Scientist: The binder covers a helix and neighbouring loops on an Azospirillum response regulatory domain-containing protein, a hydrophobic patch edged with acidic side chains.

The target sequence is: MINSQHFRILIVEDDALVQLALAETCEAVGYSVTCTHNGHDGLRAFAAAPFDVVVTDLNMPECDGRRMIRELRDKWPRLPIVVVTADPPVGGVRDLKGDAPGVTVLLHKPMHANALLMALRAIFETKDIP

The starting minibinder, 90 residues long, is: MARRRRRRRRKKLSKEEAKEVAKEMEEVMKEIEENPDLPIKEALRMLANILTAAQGNPELFEKLRKVLYEKYPKFKEEVEKKEKEIEEKQ

Folding the sequences together gives this model.
Amino acid sequence: MINSQHFRILIVEDDALVQLALAETCEAVGYSVTCTHNGHDGLRAFAAAPFDVVVTDLNMPECDGRRMIRELRDKWPRLPIVVVTADPPVGGVRDLKGDAPGVTVLLHKPMHANALLMALRAIFETKDIP
Amino acid sequence: MARRRRRRRRKKLSKEEAKEVAKEMEEVMKEIEENPDLPIKEALRMLANILTAAQGNPELFEKLRKVLYEKYPKFKEEVEKKEKEIEEKQ
Repeated sequence: MINSQHFRILIVEDDALVQLALAETCEAVGYSVTCTHNGHDGLRAFAAAPFDVVVTDLNMPECDGRRMIRELRDKWPRLPIVVVTADPPVGGVRDLKGDAPGVTVLLHKPMHANALLMALRAIFETKDIP
Repeated sequence: MARRRRRRRRKKLSKEEAKEVAKEMEEVMKEIEENPDLPIKEALRMLANILTAAQGNPELFEKLRKVLYEKYPKFKEEVEKKEKEIEEKQ
């Protein structure tokens, strides 16, 4: 078990069942999870409270994941973002990251939850190193 | 006039991807069904691996949802309450 630090994860996911499953997976290893169902609510949640990482799909119904990512990059350029998608951009992670210094991780669907957990661990272990 | 939700389409899985997801899904669903005392939180952990993939195929996703709701009726109520809360925010 990594350290008792309680990292805060914002999950942007439009399906209630998927939200609950992903939240349970992350909470089981000690993370604190907030879920929103669209990018607009995700941006509002992030403005209201700090988060250590955002996990989002690009192609959610009623949600412009790409617009949300651009706004997050503009306001919080160092924020790590994990993108889970079946339809990756042609330029790969570079198209999503642009010039921002924050970590961007692209996970392809179909995705095992272990891949998400490994990505989160890698992000947070870098932050833990003095 | 009836209010209809306009949704962006999710990218569909390829036929090969859908077969692989369906196979893994059947294995997990069998484990869930064969364990009468399995808590919902454990079932959700077992399913998280394939839930995001199954979203690319509505028939597979609906099959999974039905198995969960049949075994865990209180969880069904929780999901439906959350769905209603999401809808009311729109």

Colleague: Nothing here is measured; the structures and all effects on binding are computed. Each round edits the best binder so far, the reference, and is compared with it.

Scientist: What do Lys41→Gln and Glu83→Leu do?

Colleague: The pair is predicted to be very harmful and is dropped. In the reference, Lys41 rests against target Glu24, while Glu83 grazes target Ala16. The variant cannot be placed reliably on the target, so its contacts offer no explanation.

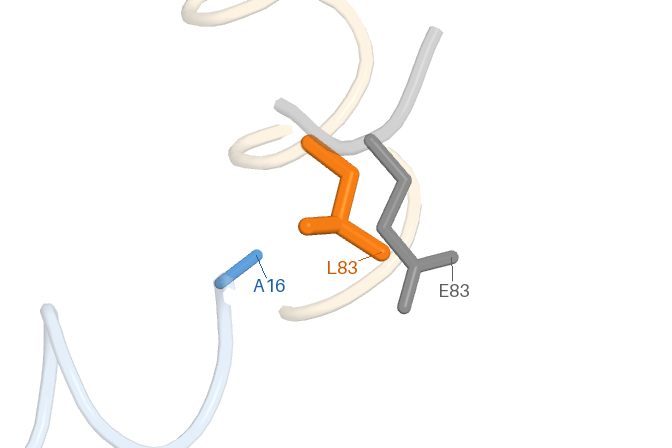
Glu83→Leu is overlaid on the earlier pose near target Ala16, with the old side chain gray, the new one orange and the target residue blue. Dashes in these pictures mark polar contacts in a single prediction; only those that persist from model to model count as bonds in the text.

Scientist: And Arg6→Tyr with Arg7→Val?

Colleague: That variant matches the reference in silico, and a tie leaves the reference in place. Neither loop position holds a lasting contact with the target, before or after.

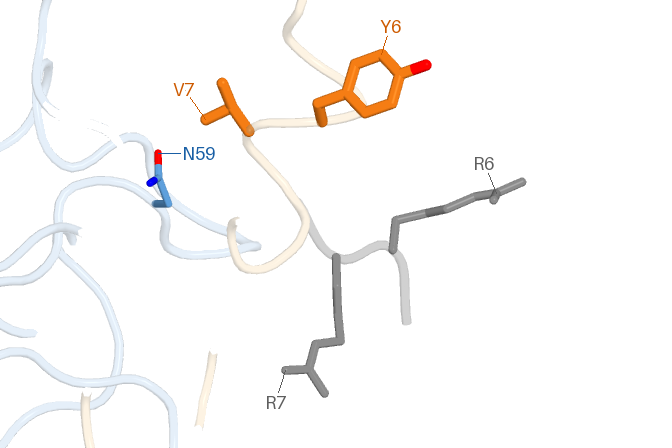
Arg6→Tyr and Arg7→Val appear with target Asn59, the old binder overlaid on the new pose.

Scientist: What about Arg5→Phe and Phe61→Tyr?

Colleague: They are predicted to be harmless, without benefit. In binder helix 3, Phe61 touches target Asp15, Leu17 and Val18. Tyrosine keeps Leu17 and hydrogen-bonds to Asp15 but loses Val18, possibly an even trade. Loop position 5 gives up only a marginal contact with target Glu62.

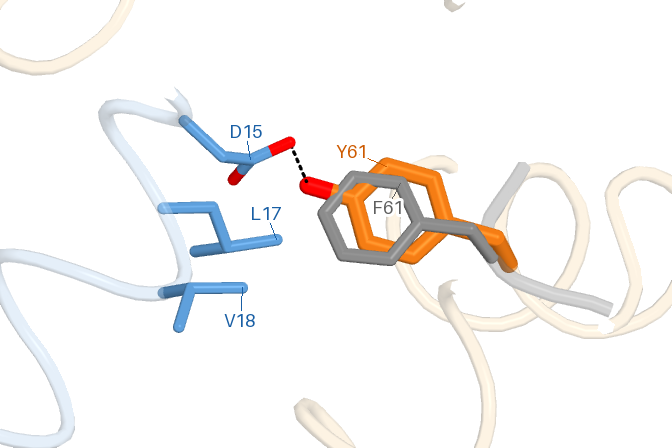
Phe61→Tyr is shown with target Asp15, Leu17 and Val18.

Scientist: How do Arg10→Tyr and Asn49→Tyr fare?

Colleague: They tie with the reference in silico. Loop residue 10 loses its salt bridges to target Glu13, Asp14 and Asp57. In binder helix 2, residue 49 trades a hydrogen bond to the target's Ala113 backbone for broader packing along Pro110, Met111 and His112. A loss and a gain may be cancelling.

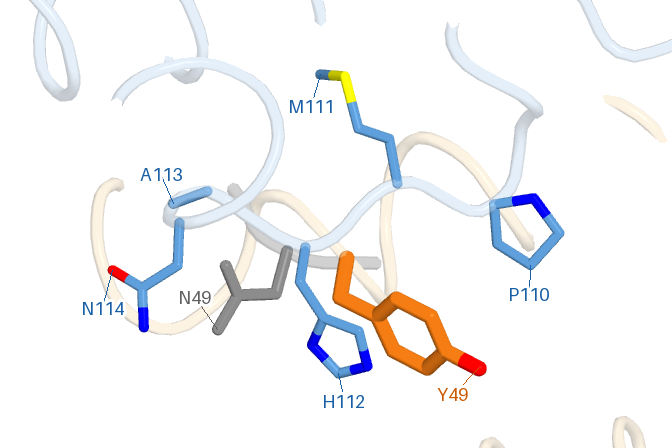
Asn49→Tyr is shown with target Pro110, Met111, His112 and Ala113.

Scientist: Suppose Asn49→Tyr comes with Ala48→Met.

Colleague: This design outperforms the reference in silico and replaces it. Ala48 reaches only target Ala21, whereas methionine also reaches Leu22, Met111, His112 and Ala113. Its long, flexible side chain probably fills a hydrophobic hollow between the target's helix and loop. Tyr49 again lies along that loop, now with a hydrogen bond between its backbone and that of target Met111. Both edits may contribute.

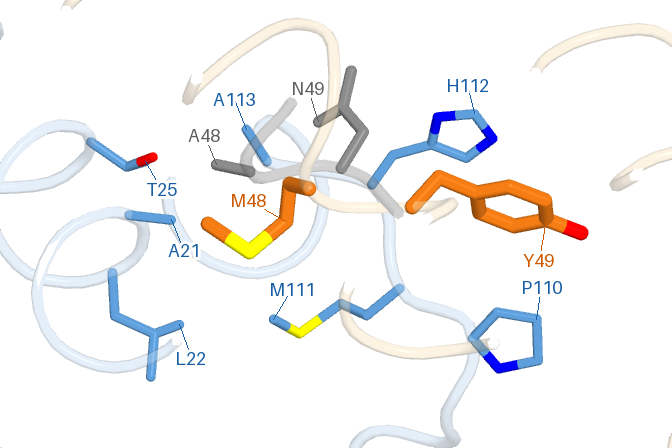
Ala48→Met and Asn49→Tyr appear with target Ala21, Leu22 and Pro110 through Ala113.

Scientist: What happens with Met48→Leu and Tyr49→Val?

Colleague: The swap is predicted to be harmless, and the reference stays. Leucine covers much the same hollow, exchanging target His112 for Thr25, and valine preserves the loop contacts and backbone hydrogen bond. This suggests that neither the sulfur nor the ring is essential.

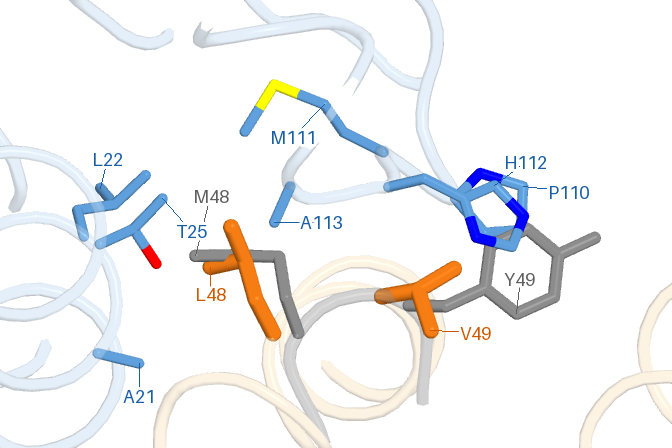
Met48→Leu and Tyr49→Val appear with target Ala21, Leu22, Thr25 and Met111.

Scientist: And Met48→Tyr with Val79→Phe?

Colleague: That design underperforms by a wide margin in silico and is discarded. Tyr48 stays at the hollow but loses target His112. In binder helix 4, Phe79 extends from target Leu20 to Ala16 and Leu17, yet hydrogen bonds from binder Tyr49 to target Met111 and binder Lys82 to target Gln19 disappear. Either bulky ring could be disturbing the fit.

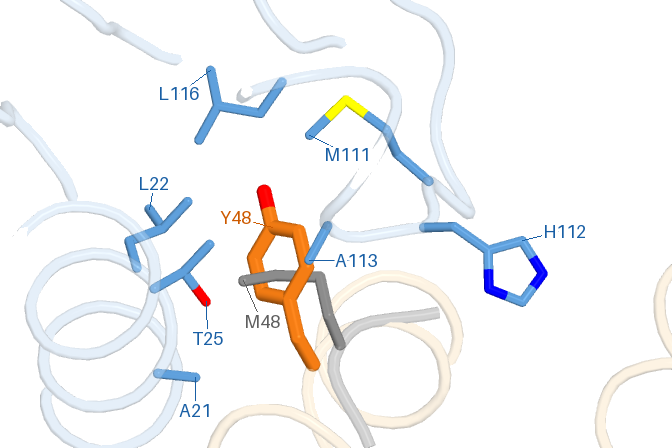
Met48→Tyr is shown with target Ala21, Leu22, Met111 and His112.

Scientist: What of Leu44→Ile and Met48→His?

Colleague: Together they are predicted to be harmful, so neither is kept. Ile44 retains target Ala21 and adds Glu24. His48 hydrogen-bonds to target Thr25 but leaves Ala21, and binder Tyr49 loses its backbone bond. A polar ring may suit this greasy hollow poorly, though its effect is not isolated.

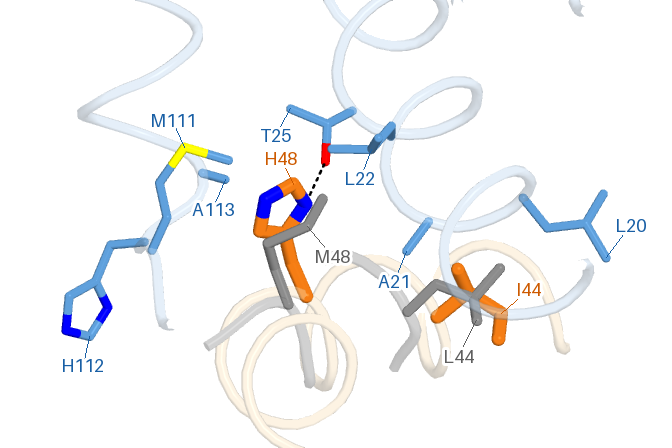
Leu44→Ile and Met48→His appear with target Ala21, Leu22 and Thr25.

Scientist: How about Met48→Asp and Thr52→Ala?

Colleague: The variant underperforms badly in silico and is dropped. Asp48 only skims the hollow, plausibly because a short, charged side chain is costly to bury. One helical turn along, Ala52 makes a backbone hydrogen bond to target Lys109 but lacks threonine's bond to the target's Met111 backbone. Binder Tyr49 loses its bond there too.

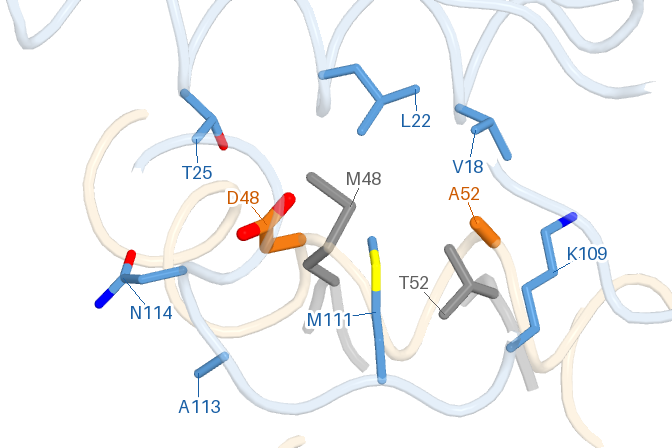
Met48→Asp and Thr52→Ala appear with target Leu22, Thr25, Lys109 and Met111.

Scientist: What does Phe61→Tyr do alongside Lys89→Ser?

Colleague: The pair is predicted to be helpful and gives the new reference. Tyr61 again drops target Val18 and hydrogen-bonds to Asp15, here packing against both Asp15 and Leu17. At the end of binder helix 4, the small Ser89 meets target His37, where lysine has no stable partner. Tyr61's earlier tie hints that serine matters, but the surrounding sequence differs, so the credit remains shared.

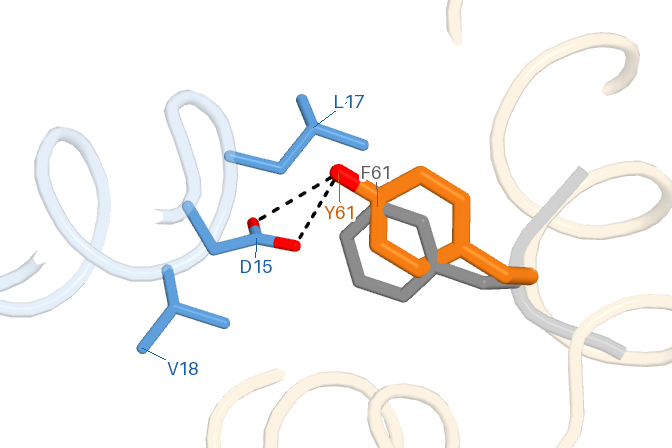
Phe61→Tyr is drawn beside target Asp15, Leu17 and Val18.

Scientist: And Glu78→Arg with Lys82→Arg?

Colleague: They come out level in silico and are not adopted. In binder helix 4, Arg78 gains a salt bridge to target Glu24, while Arg82 keeps the hydrogen bond to target Gln19 but loses Leu20. Binder Arg45 also leaves target Glu24, so the new bridge may merely replace another contact.

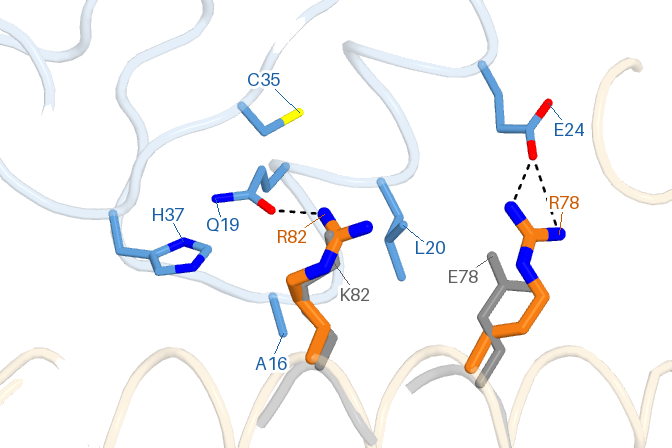
Glu78→Arg and Lys82→Arg appear with target Gln19, Leu20 and Glu24.

Scientist: What comes of Val28→Leu and Gly56→Gln?

Colleague: This round is predicted to be harmless, leaving the reference unchanged. Position 28, in binder helix 1, engages the target in neither form. Gln56 reaches target Ala86 while binder Gln55 loses target Asp15, perhaps offsetting the gain.

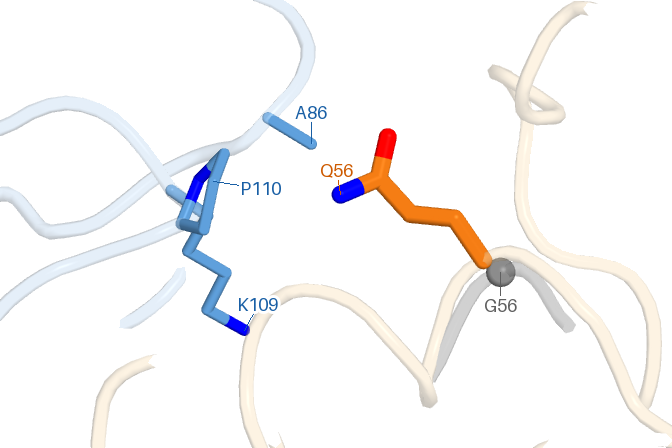
Gly56→Gln is shown with target Ala86, Lys109 and Pro110.

Scientist: And Met25→Ala with Ile86→Phe?

Colleague: The result is a tie in silico, so neither carries forward. Position 25 has no persistent target partner either way. In binder helix 4, Phe86 keeps target Ala16 and His37, adding Asp14 and a backbone hydrogen bond to His37. Losses elsewhere, including binder Tyr49's backbone bond, may balance that.

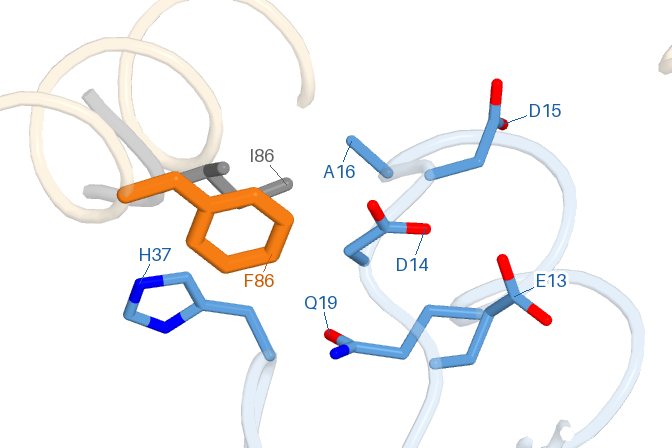
Ile86→Phe is shown with target Asp14, Ala16 and His37.

Scientist: How do Met48→Phe and Tyr49→Gln compare?

Colleague: They underperform in silico and are set aside. Phe48 touches the same target residues as methionine, but Gln49 loses target His112. Binder Leu44 also leaves target Leu20, and binder Arg45 leaves target Glu24 and Thr25. The rigid ring may shift helix 2, although glutamine could share the blame.

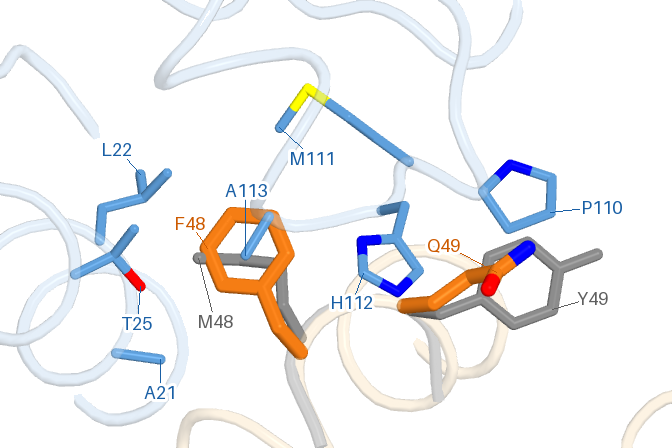
Met48→Phe and Tyr49→Gln appear with target Ala21, Thr25, Met111 and His112.

Scientist: What about Lys41→Ser and Lys71→Arg?

Colleague: They are predicted to be harmless but are not kept. Ser41 still touches target Glu24 without lysine's salt bridge, suggesting that the bridge is dispensable. Position 71, in binder helix 3, has no regular target contact with either side chain.

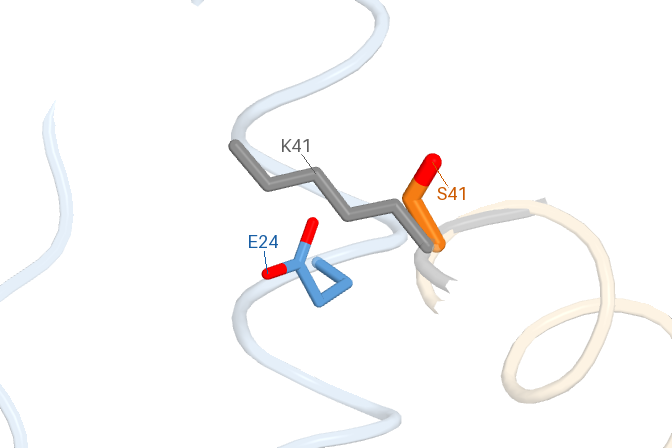
Lys41→Ser is shown with target Glu24.

Scientist: And Gln55→Tyr with Tyr61→Asp?

Colleague: The variant matches the reference in silico, so the reference stands. Tyr55 touches target Ala86 instead of hydrogen-bonding to Glu13 and Lys109, and Asp61 lets go of target Asp15 and Leu17. The contacts do not explain why these losses are tolerated.

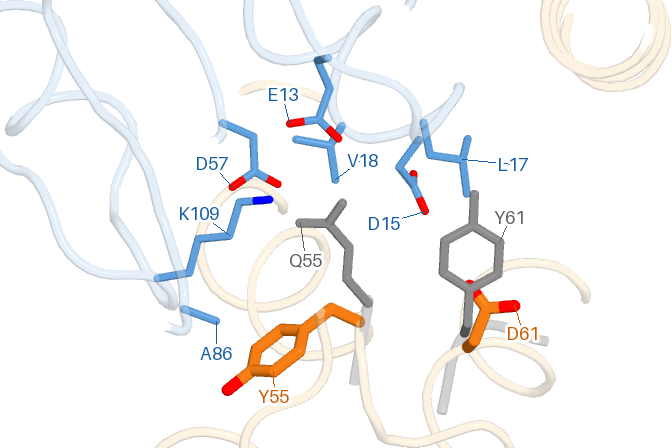
Gln55→Tyr and Tyr61→Asp appear with target Glu13, Asp15, Leu17, Ala86 and Lys109.

Scientist: Which design is best overall?

Colleague: The one carrying Ala48→Met, Asn49→Tyr, Phe61→Tyr and Lys89→Ser. It far outperforms the start in silico, and its interface is predicted with confidence.

Its sequence is: MARRRRRRRRKKLSKEEAKEVAKEMEEVMKEIEENPDLPIKEALRMLMYILTAAQGNPELYEKLRKVLYEKYPKFKEEVEKKEKEIEESQ

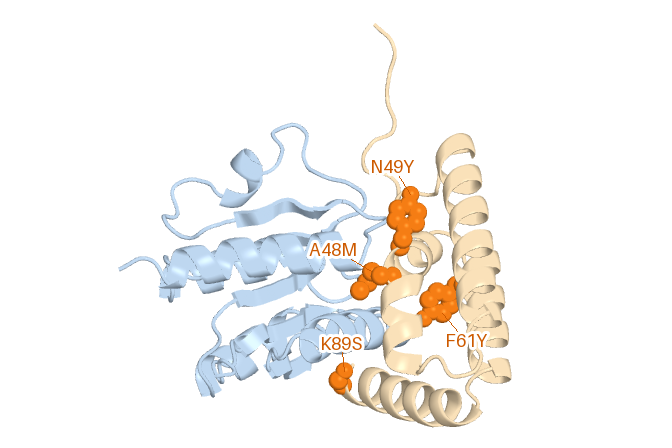
The final complex shows the target in pale blue, the binder in pale orange and the side chains changed from the start as orange spheres.

Scientist: So what does this target want from a binder?

Colleague: The predictions favor a flexible, nonaromatic hydrophobe, methionine or leucine, at binder position 48, among target Ala21, Leu22, Met111 and Ala113. Beside it, they favor tyrosine or valine at 49 along the target loop, where the best design also keeps Thr52's hydrogen bond. Binder Leu51, Phe75 and Val79 cover target Leu17, though their individual importance is untested. Tyr61 with a small Ser89 is favored as a pair, but binder positions 55 and 61 tolerate change, and an extra salt bridge to target Glu24 brings no predicted gain. The main things to avoid are rings and negative charge at 48: every such variant underperforms in silico, although each carries a second edit.